# Side-chain changes in a minibinder against a DUF3768 domain-containing protein

The target is a DUF3768 domain-containing protein from Alphaproteobacteria.

Target sequence: MTDATTDMLQRIRLHLARSKDFPDGSARHGYEFVAPLDATGHIAVEAWKDLRERCTVTRFWGSDVPEQGRLLHRAGGADGASWVFDYEEGQSDDDETGYRFGDHAFVPGEYVSLRDEDGVMHTFVVFTVQPAA

Starting binder sequence: SKERRRKERIAKKAIELVEKSDLSDDIKKMIIAVLHIYVEKGLSTRKAANLVYRNLKLLLSDEEEAKKYYEIFVGIMDEAEKQ

Predicted complex (target, then binder):
Amino acid sequence: MTDATTDMLQRIRLHLARSKDFPDGSARHGYEFVAPLDATGHIAVEAWKDLRERCTVTRFWGSDVPEQGRLLHRAGGADGASWVFDYEEGQSDDDETGYRFGDHAFVPGEYVSLRDEDGVMHTFVVFTVQPAA
Amino acid sequence: SKERRRKERIAKKAIELVEKSDLSDDIKKMIIAVLHIYVEKGLSTRKAANLVYRNLKLLLSDEEEAKKYYEIFVGIMDEAEKQ
Repeated sequence: MTDATTDMLQRIRLHLARSKDFPDGSARHGYEFVAPLDATGHIAVEAWKDLRERCTVTRFWGSDVPEQGRLLHRAGGADGASWVFDYEEGQSDDDETGYRFGDHAFVPGEYVSLRDEDGVMHTFVVFTVQPAA
Repeated sequence: SKERRRKERIAKKAIELVEKSDLSDDIKKMIIAVLHIYVEKGLSTRKAANLVYRNLKLLLSDEEEAKKYYEIFVGIMDEAEKQ
């Protein structure tokens, strides 16, 4: 049976953008996650509610042990609802927050930011966006 | 701070678990040193675990064995956090 919301699922690969420590960026530092995107490339919250089990995350960070997790939508505090990468093997304080992910179009070449588990902001380039189904 | 005190409690329990374990003395000493850094520098568990992993790769020269001890360390930290 065809499910129109399942057709929205995209696999999104992010690579660390150019910075002082990485003059050419880094394909070895980033994320690959699955999320439903609407026609403009924005994450579709209502579709995510139906497809939570499919919205997975892999974090790859140089020589560190890769981590697996899920993309979650959480009610926010002062800043409103937010998107979070929640990792299975991290027990405390390893969640990472997608800065304004609800406002960003995930299109190759666009830049997005995440706040890491220590609160430090990192910027990434959307490298690829491909159908996940 | 509350976060530093939380890490101190976790580290104390984790050190107890490490001391009771069957790990070799060299590995115990290294893990305990990392747990002191975890408290002193305010490391996340992720950063502490990867510091353990990097040191094990130097000591053991076997990535698969180093990853096994990494997973043991993560398990110890999970147990320490629950208590």

All structures and outcomes described here are computed predictions, not experimental measurements.

1. The first round changes K to H at position 47 of the binder, in helix 3, where the lysine forms salt bridges with target loop residues E117 and D118. Predicted affinity is lower than for the starting design, which remains the baseline. The variant cannot be placed reliably on the target. Histidine, shorter and mostly uncharged, is probably a poor partner for two carboxylates.

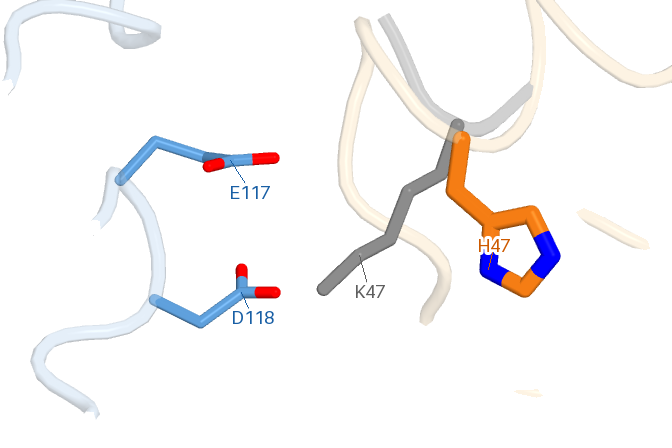
K to H at position 47 near target E117 and D118, with the old side chain gray, the new one orange and target residues blue. Only one of the repeated predictions is pictured each time, with dashes for its possible hydrogen bonds; the text follows the consensus of the predictions, so the two can differ.

2. The change is E to R at position 3, in helix 1, where the glutamate lies near the like-charged target D93. Computed binding goes down, and the binding geometry becomes uncertain. Reversing the charge might be expected to relieve a repulsion, so the contacts do not explain this result.

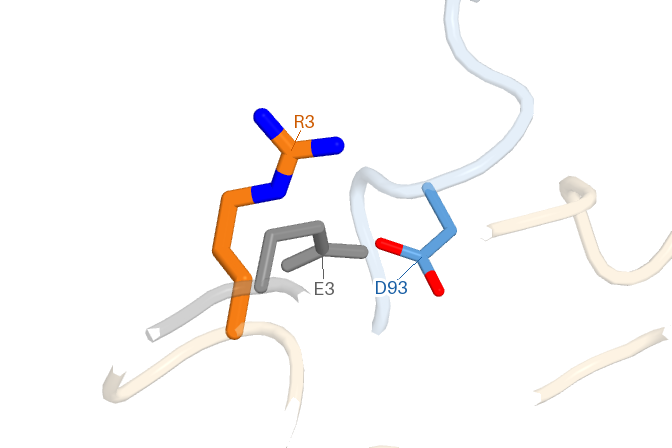
E to R at position 3, with target D93.

3. This round combines E to K at position 3, near target D93, with E to K at position 64, a helix 4 site without a persistent target contact. The variant is a poorer predicted binder. Its contacts cannot be assigned, but adding positive charge is evidently not enough in itself, even against an acidic surface.

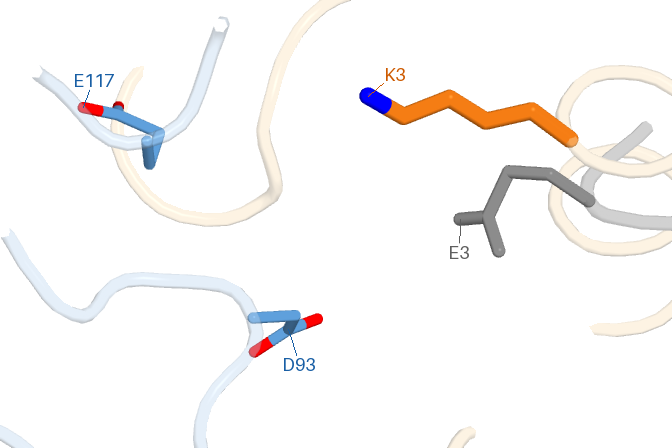
E to K at position 3, with target D93 and E117.

4. N to I at position 50 accompanies D to T at position 78. Binder N50, in helix 3, rests against target D64 and hydrogen-bonds to the backbone of target V65, while binder D78, in helix 4, lies against target Q91. The modelled interaction gets weaker, and no dependable arrangement emerges. Isoleucine cannot make a side-chain hydrogen bond, although either change could be responsible.

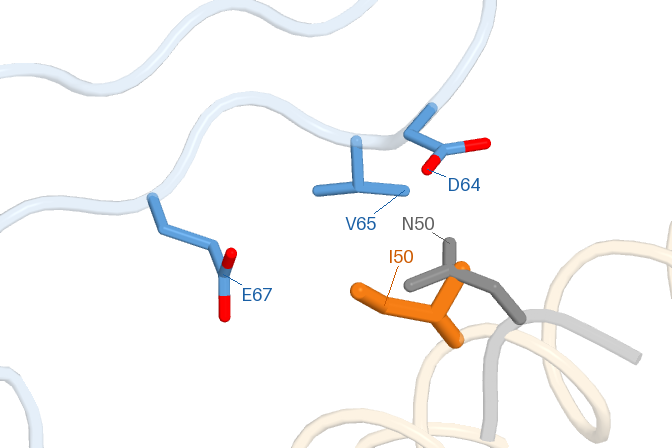
N to I at position 50, with target D64, V65 and E67.

5. The change is R to E at position 46, in helix 3. The arginine forms salt bridges with target E67 and E96, both in strands, and with target E117. It also hydrogen-bonds to the backbone of target D94 and lies against the like-charged target R59. Predicted affinity is lower. The complex is poorly defined, plausibly because the acids that attract arginine repel glutamate.

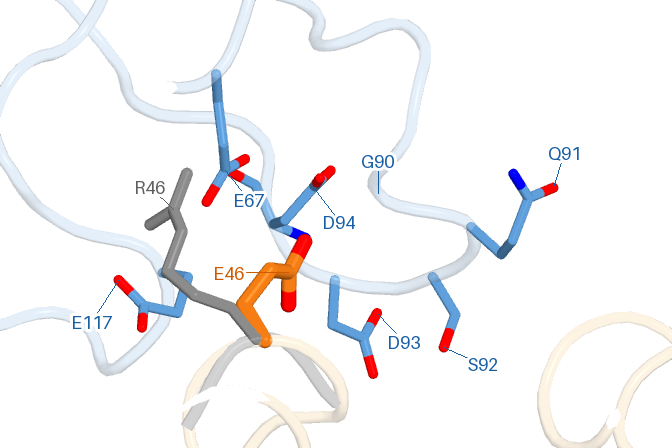
R to E at position 46, overlaid on the baseline pose, with target E67, G90, Q91, S92, D93, D94 and E117.

6. In helix 4, Y to E at position 70 replaces a ring that sits against target V65. Computed binding goes down, leaving the binder's placement in doubt. A charged carboxylate is probably a poor substitute for an aromatic face over this nonpolar loop residue.

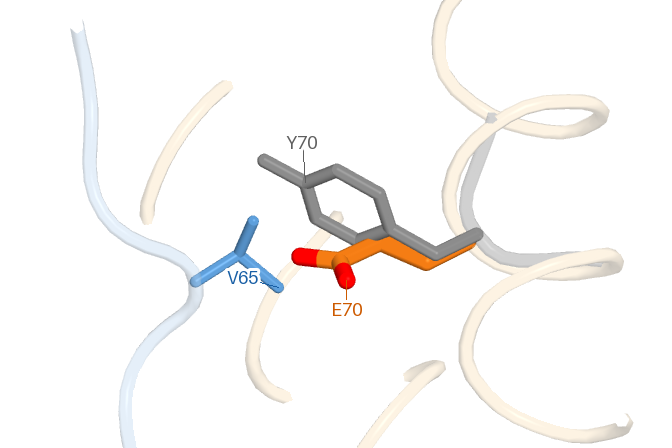
Y to E at position 70, overlaid on the baseline pose, with target V65.

7. E to Q at position 3 neutralizes the charge near target D93, and K to H at position 47 replaces the lysine that bridges target E117 and D118. The result is a poorer predicted binder, with no reliable contacts to inspect. The histidine is already unfavorable alone, and glutamine at position 3 does not rescue it.

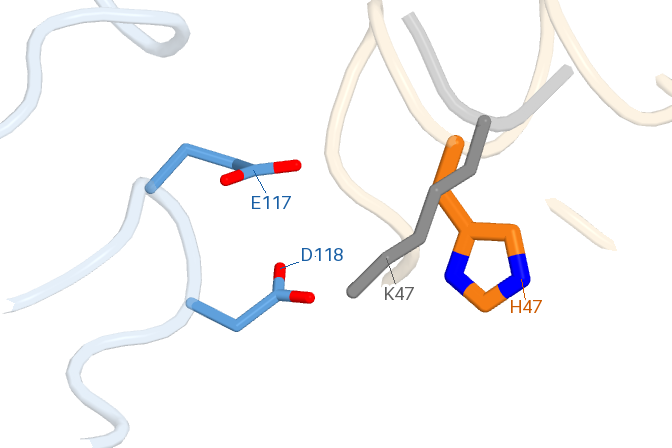
K to H at position 47, with target E117 and D118.

8. E to Y at position 3, near target D93, is paired with N to V at position 50, where the asparagine meets target D64 and the V65 backbone. The modelled interaction gets weaker and its geometry is unresolved. Loss of the asparagine's hydrogen bond would fit both this round and round 4, but neither isolates it.

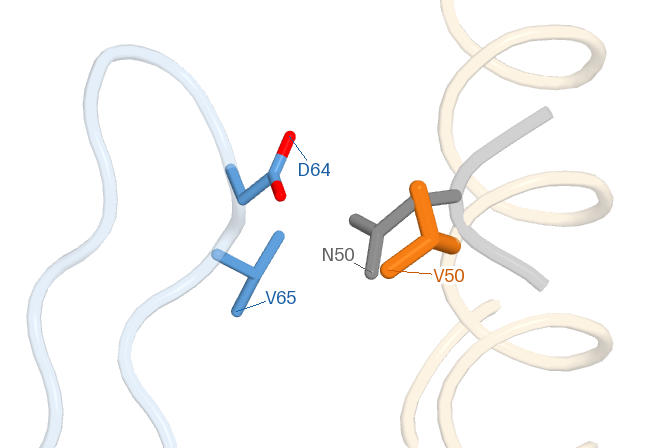
N to V at position 50, with target D64 and V65.

9. K to N at position 47 puts a short amide in place of the lysine paired with target E117 and D118. Predicted affinity is lower, and the binder finds no well-defined position. Polarity alone seems unable to replace the lysine's charge and reach.

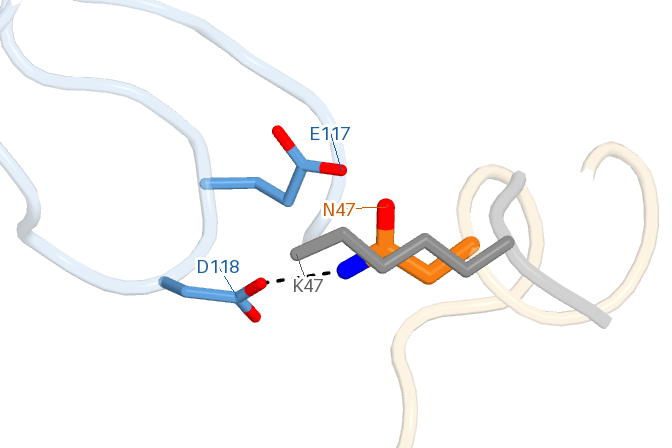
K to N at position 47, with target E117 and D118.

10. R to Q at position 46 neutralizes the residue that bridges target E67, E96 and E117. Computed binding goes down, with no trustworthy model of the contacts. Since glutamine adds no negative charge, losing the arginine's interactions appears costly in itself.

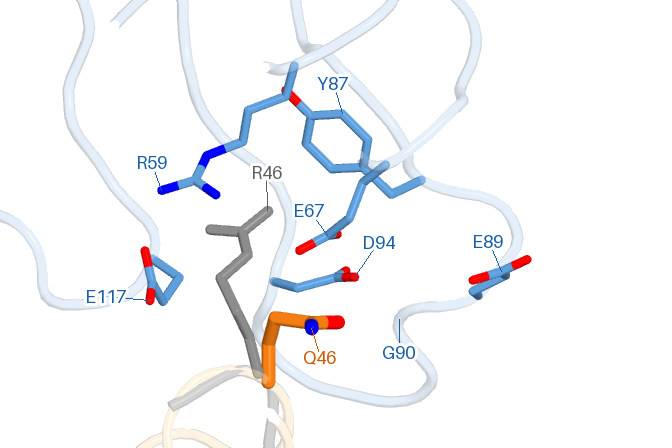
R to Q at position 46, overlaid on the baseline pose, with target R59, E67, Y87, E89, G90, D94 and E117.

11. D to K at position 78 reverses the charge of the helix 4 residue resting against target Q91. Predicted affinity is higher, and this variant becomes the baseline. The lysine only grazes target E88, E89 and Q91, so the gain probably reflects a better charge match with this acidic loop more than any specific bond.

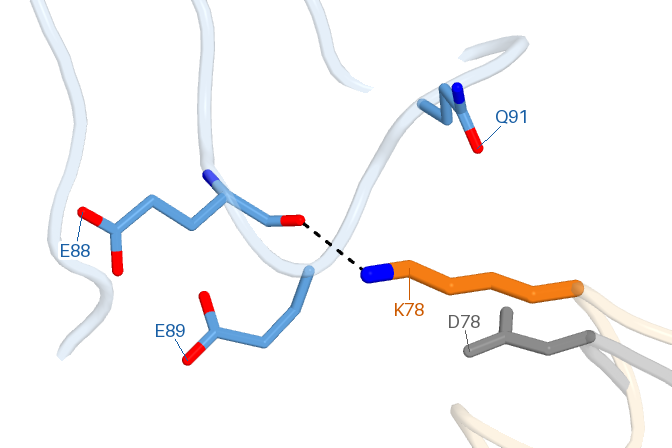
D to K at position 78, with target E88, E89 and Q91.

12. K to Q at position 47 removes the charge paired with target E117 and D118, while K to F at position 78 removes the one skimming target E88, E89 and Q91. The modelled interaction gets far weaker, so the baseline keeps both lysines. The variant has no settled placement. Losing two positive charges beside acidic loops is a likely cause, though their shares cannot be separated.

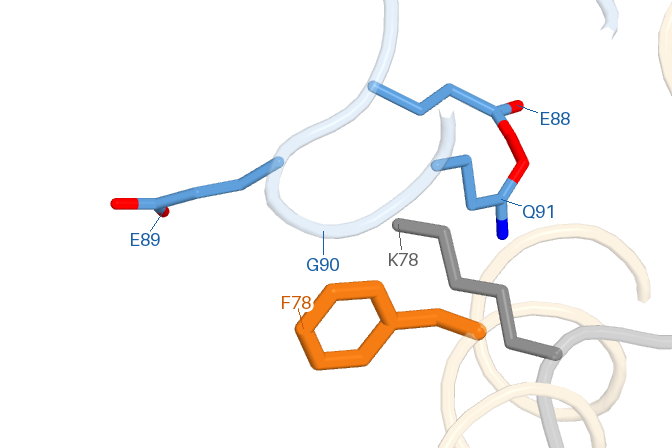
K to F at position 78, with target E88, E89, G90 and Q91.

13. V to R at position 74 replaces a helix 4 valine that only brushes target E89. The variant is a better predicted binder, and R74 joins K78 in the baseline. The arginine forms salt bridges with target E67 and D94 and hydrogen-bonds to target Q91 through both side chain and backbone. Its length and charge apparently engage acids that valine cannot.

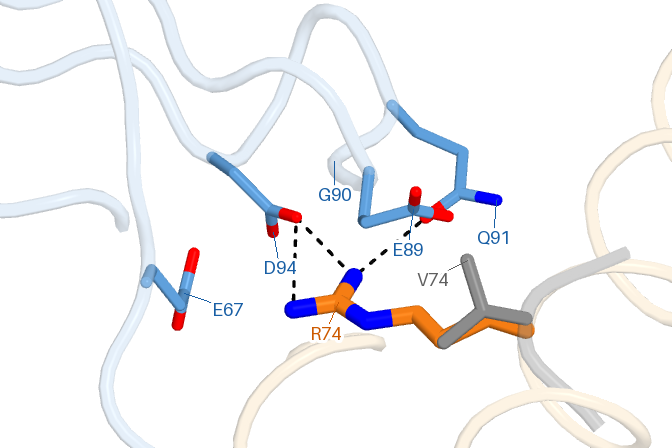
V to R at position 74, with target E67, E89, G90, Q91 and D94.

14. K to Y at position 47 substitutes an aromatic ring for the lysine bridging target E117 and D118. Computed binding goes down sharply. The tyrosine keeps no lasting contact with the target, which suggests that neither its bulk nor its hydroxyl makes up for the salt bridges.

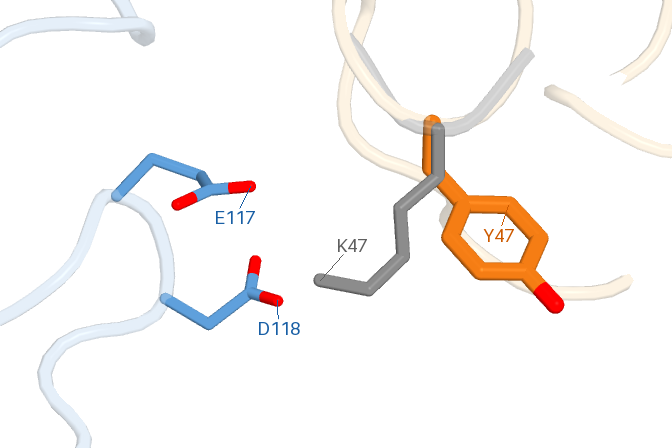
K to Y at position 47, with target E117 and D118.

15. K to N at position 47 now enters the baseline carrying R74 and K78, in which the lysine at 47 still pairs with target E117 and D118. Predicted affinity is lower. The asparagine makes only glancing contact with those acids, so the added charges on helix 4 do not seem to make this lysine dispensable.

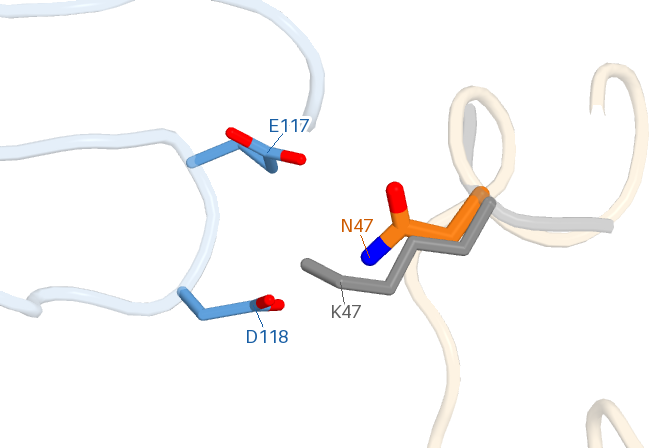
K to N at position 47, with target E117 and D118.

16. R to M at position 46 puts a long, nonpolar side chain where arginine engages target E67, E96, E117 and the D94 backbone. This is a far poorer predicted binder, and its orientation on the target is uncertain. Together with the glutamate and glutamine variants, it suggests that the site needs positive charge as well as length.

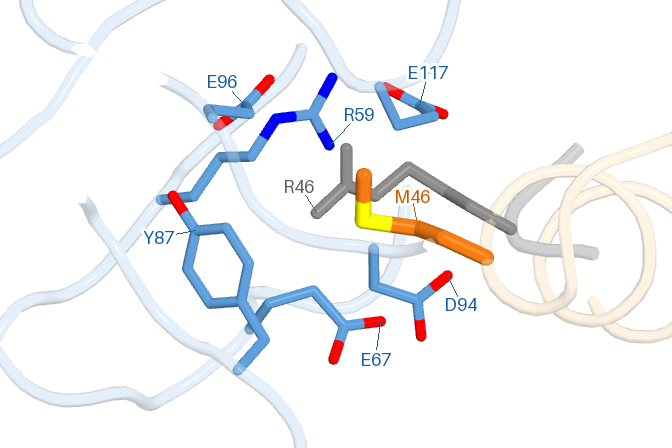
R to M at position 46, with target R59, E67, Y87, D94, E96 and E117.

17. Helix 4 receives K to L at position 67, which lies against target V65, and E to R at position 81, which lies against target Q91. The modelled interaction gets stronger, and both changes enter the baseline. Binder L67 keeps the valine contact. Binder R81 gains a salt bridge with target E88 and a hydrogen bond to target Q91, while binder R74 loses its hydrogen bonds to that glutamine. The gain could come from the new charge pair, a better nonpolar match at the valine, or both.

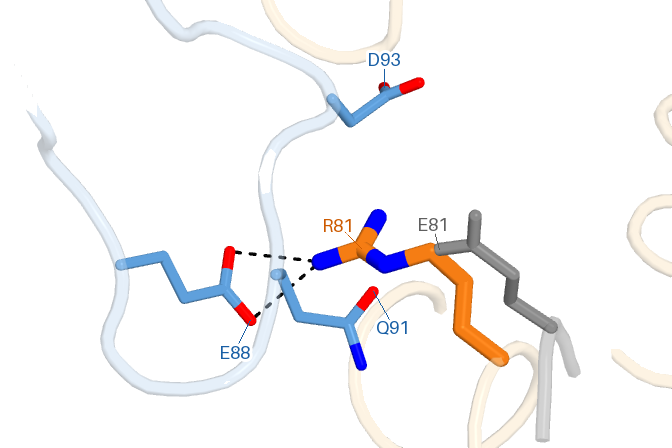
E to R at position 81, with target E88, Q91 and D93.

18. N to D at position 50 alters the residue touching target D64 and the V65 backbone, and K to E at position 78 alters one that now rests against target E88. Predicted affinity is much lower, and neither change is kept. No reliable complex emerges. Each change puts a carboxylate beside a target acid, so repulsion at either site is plausible.

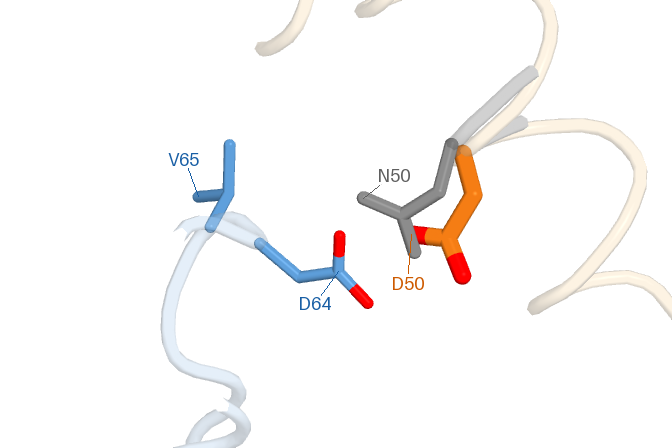
N to D at position 50, with target D64 and V65.

The best design overall is that of round 17, which differs from the start by carrying L67, R74, K78 and R81, all in helix 4. Its predicted affinity is far higher than the starting design's, and its interface is modelled with confidence.

Final binder sequence: SKERRRKERIAKKAIELVEKSDLSDDIKKMIIAVLHIYVEKGLSTRKAANLVYRNLKLLLSDEEEALKYYEIFRGIMKEARKQ

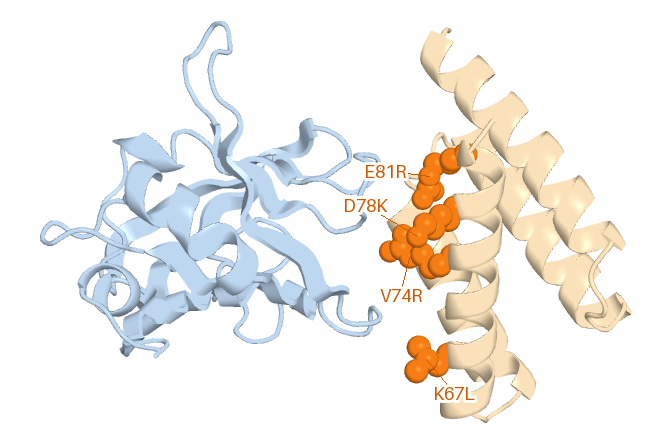
The whole final complex, with the target pale blue, the binder pale orange and side chains that differ from the start as orange spheres.

Against this largely acidic site, the predictions favor long, positively charged side chains placed within reach of particular carboxylates. In binder helix 3, R46 engages target E67, E96 and E117, and K47 pairs with target E117 and D118. Every replacement tried at either position lowers predicted affinity. In binder helix 4, arginine at 74, reaching target E67 and D94, and lysine at 78, beside target E88, each raise computed binding as single changes. Arginine at 81 and leucine at 67 are supported only as a pair. Binder R6 and R54 add salt bridges to target D93 and D64, respectively, though neither is tested.

Around target V65, the predictions favor aromatic or nonpolar cover, supplied by binder Y53, L67 and Y70, with the most direct evidence for Y70. They also appear to favor binder N50, which hydrogen-bonds to that valine's backbone, although it is never changed alone. They disfavor neutral replacements at binder positions 46 and 47, acidic residues at 46, 70 and 78, and adding positive charge indiscriminately, since arginine at position 3 lowers predicted affinity despite a target acid nearby.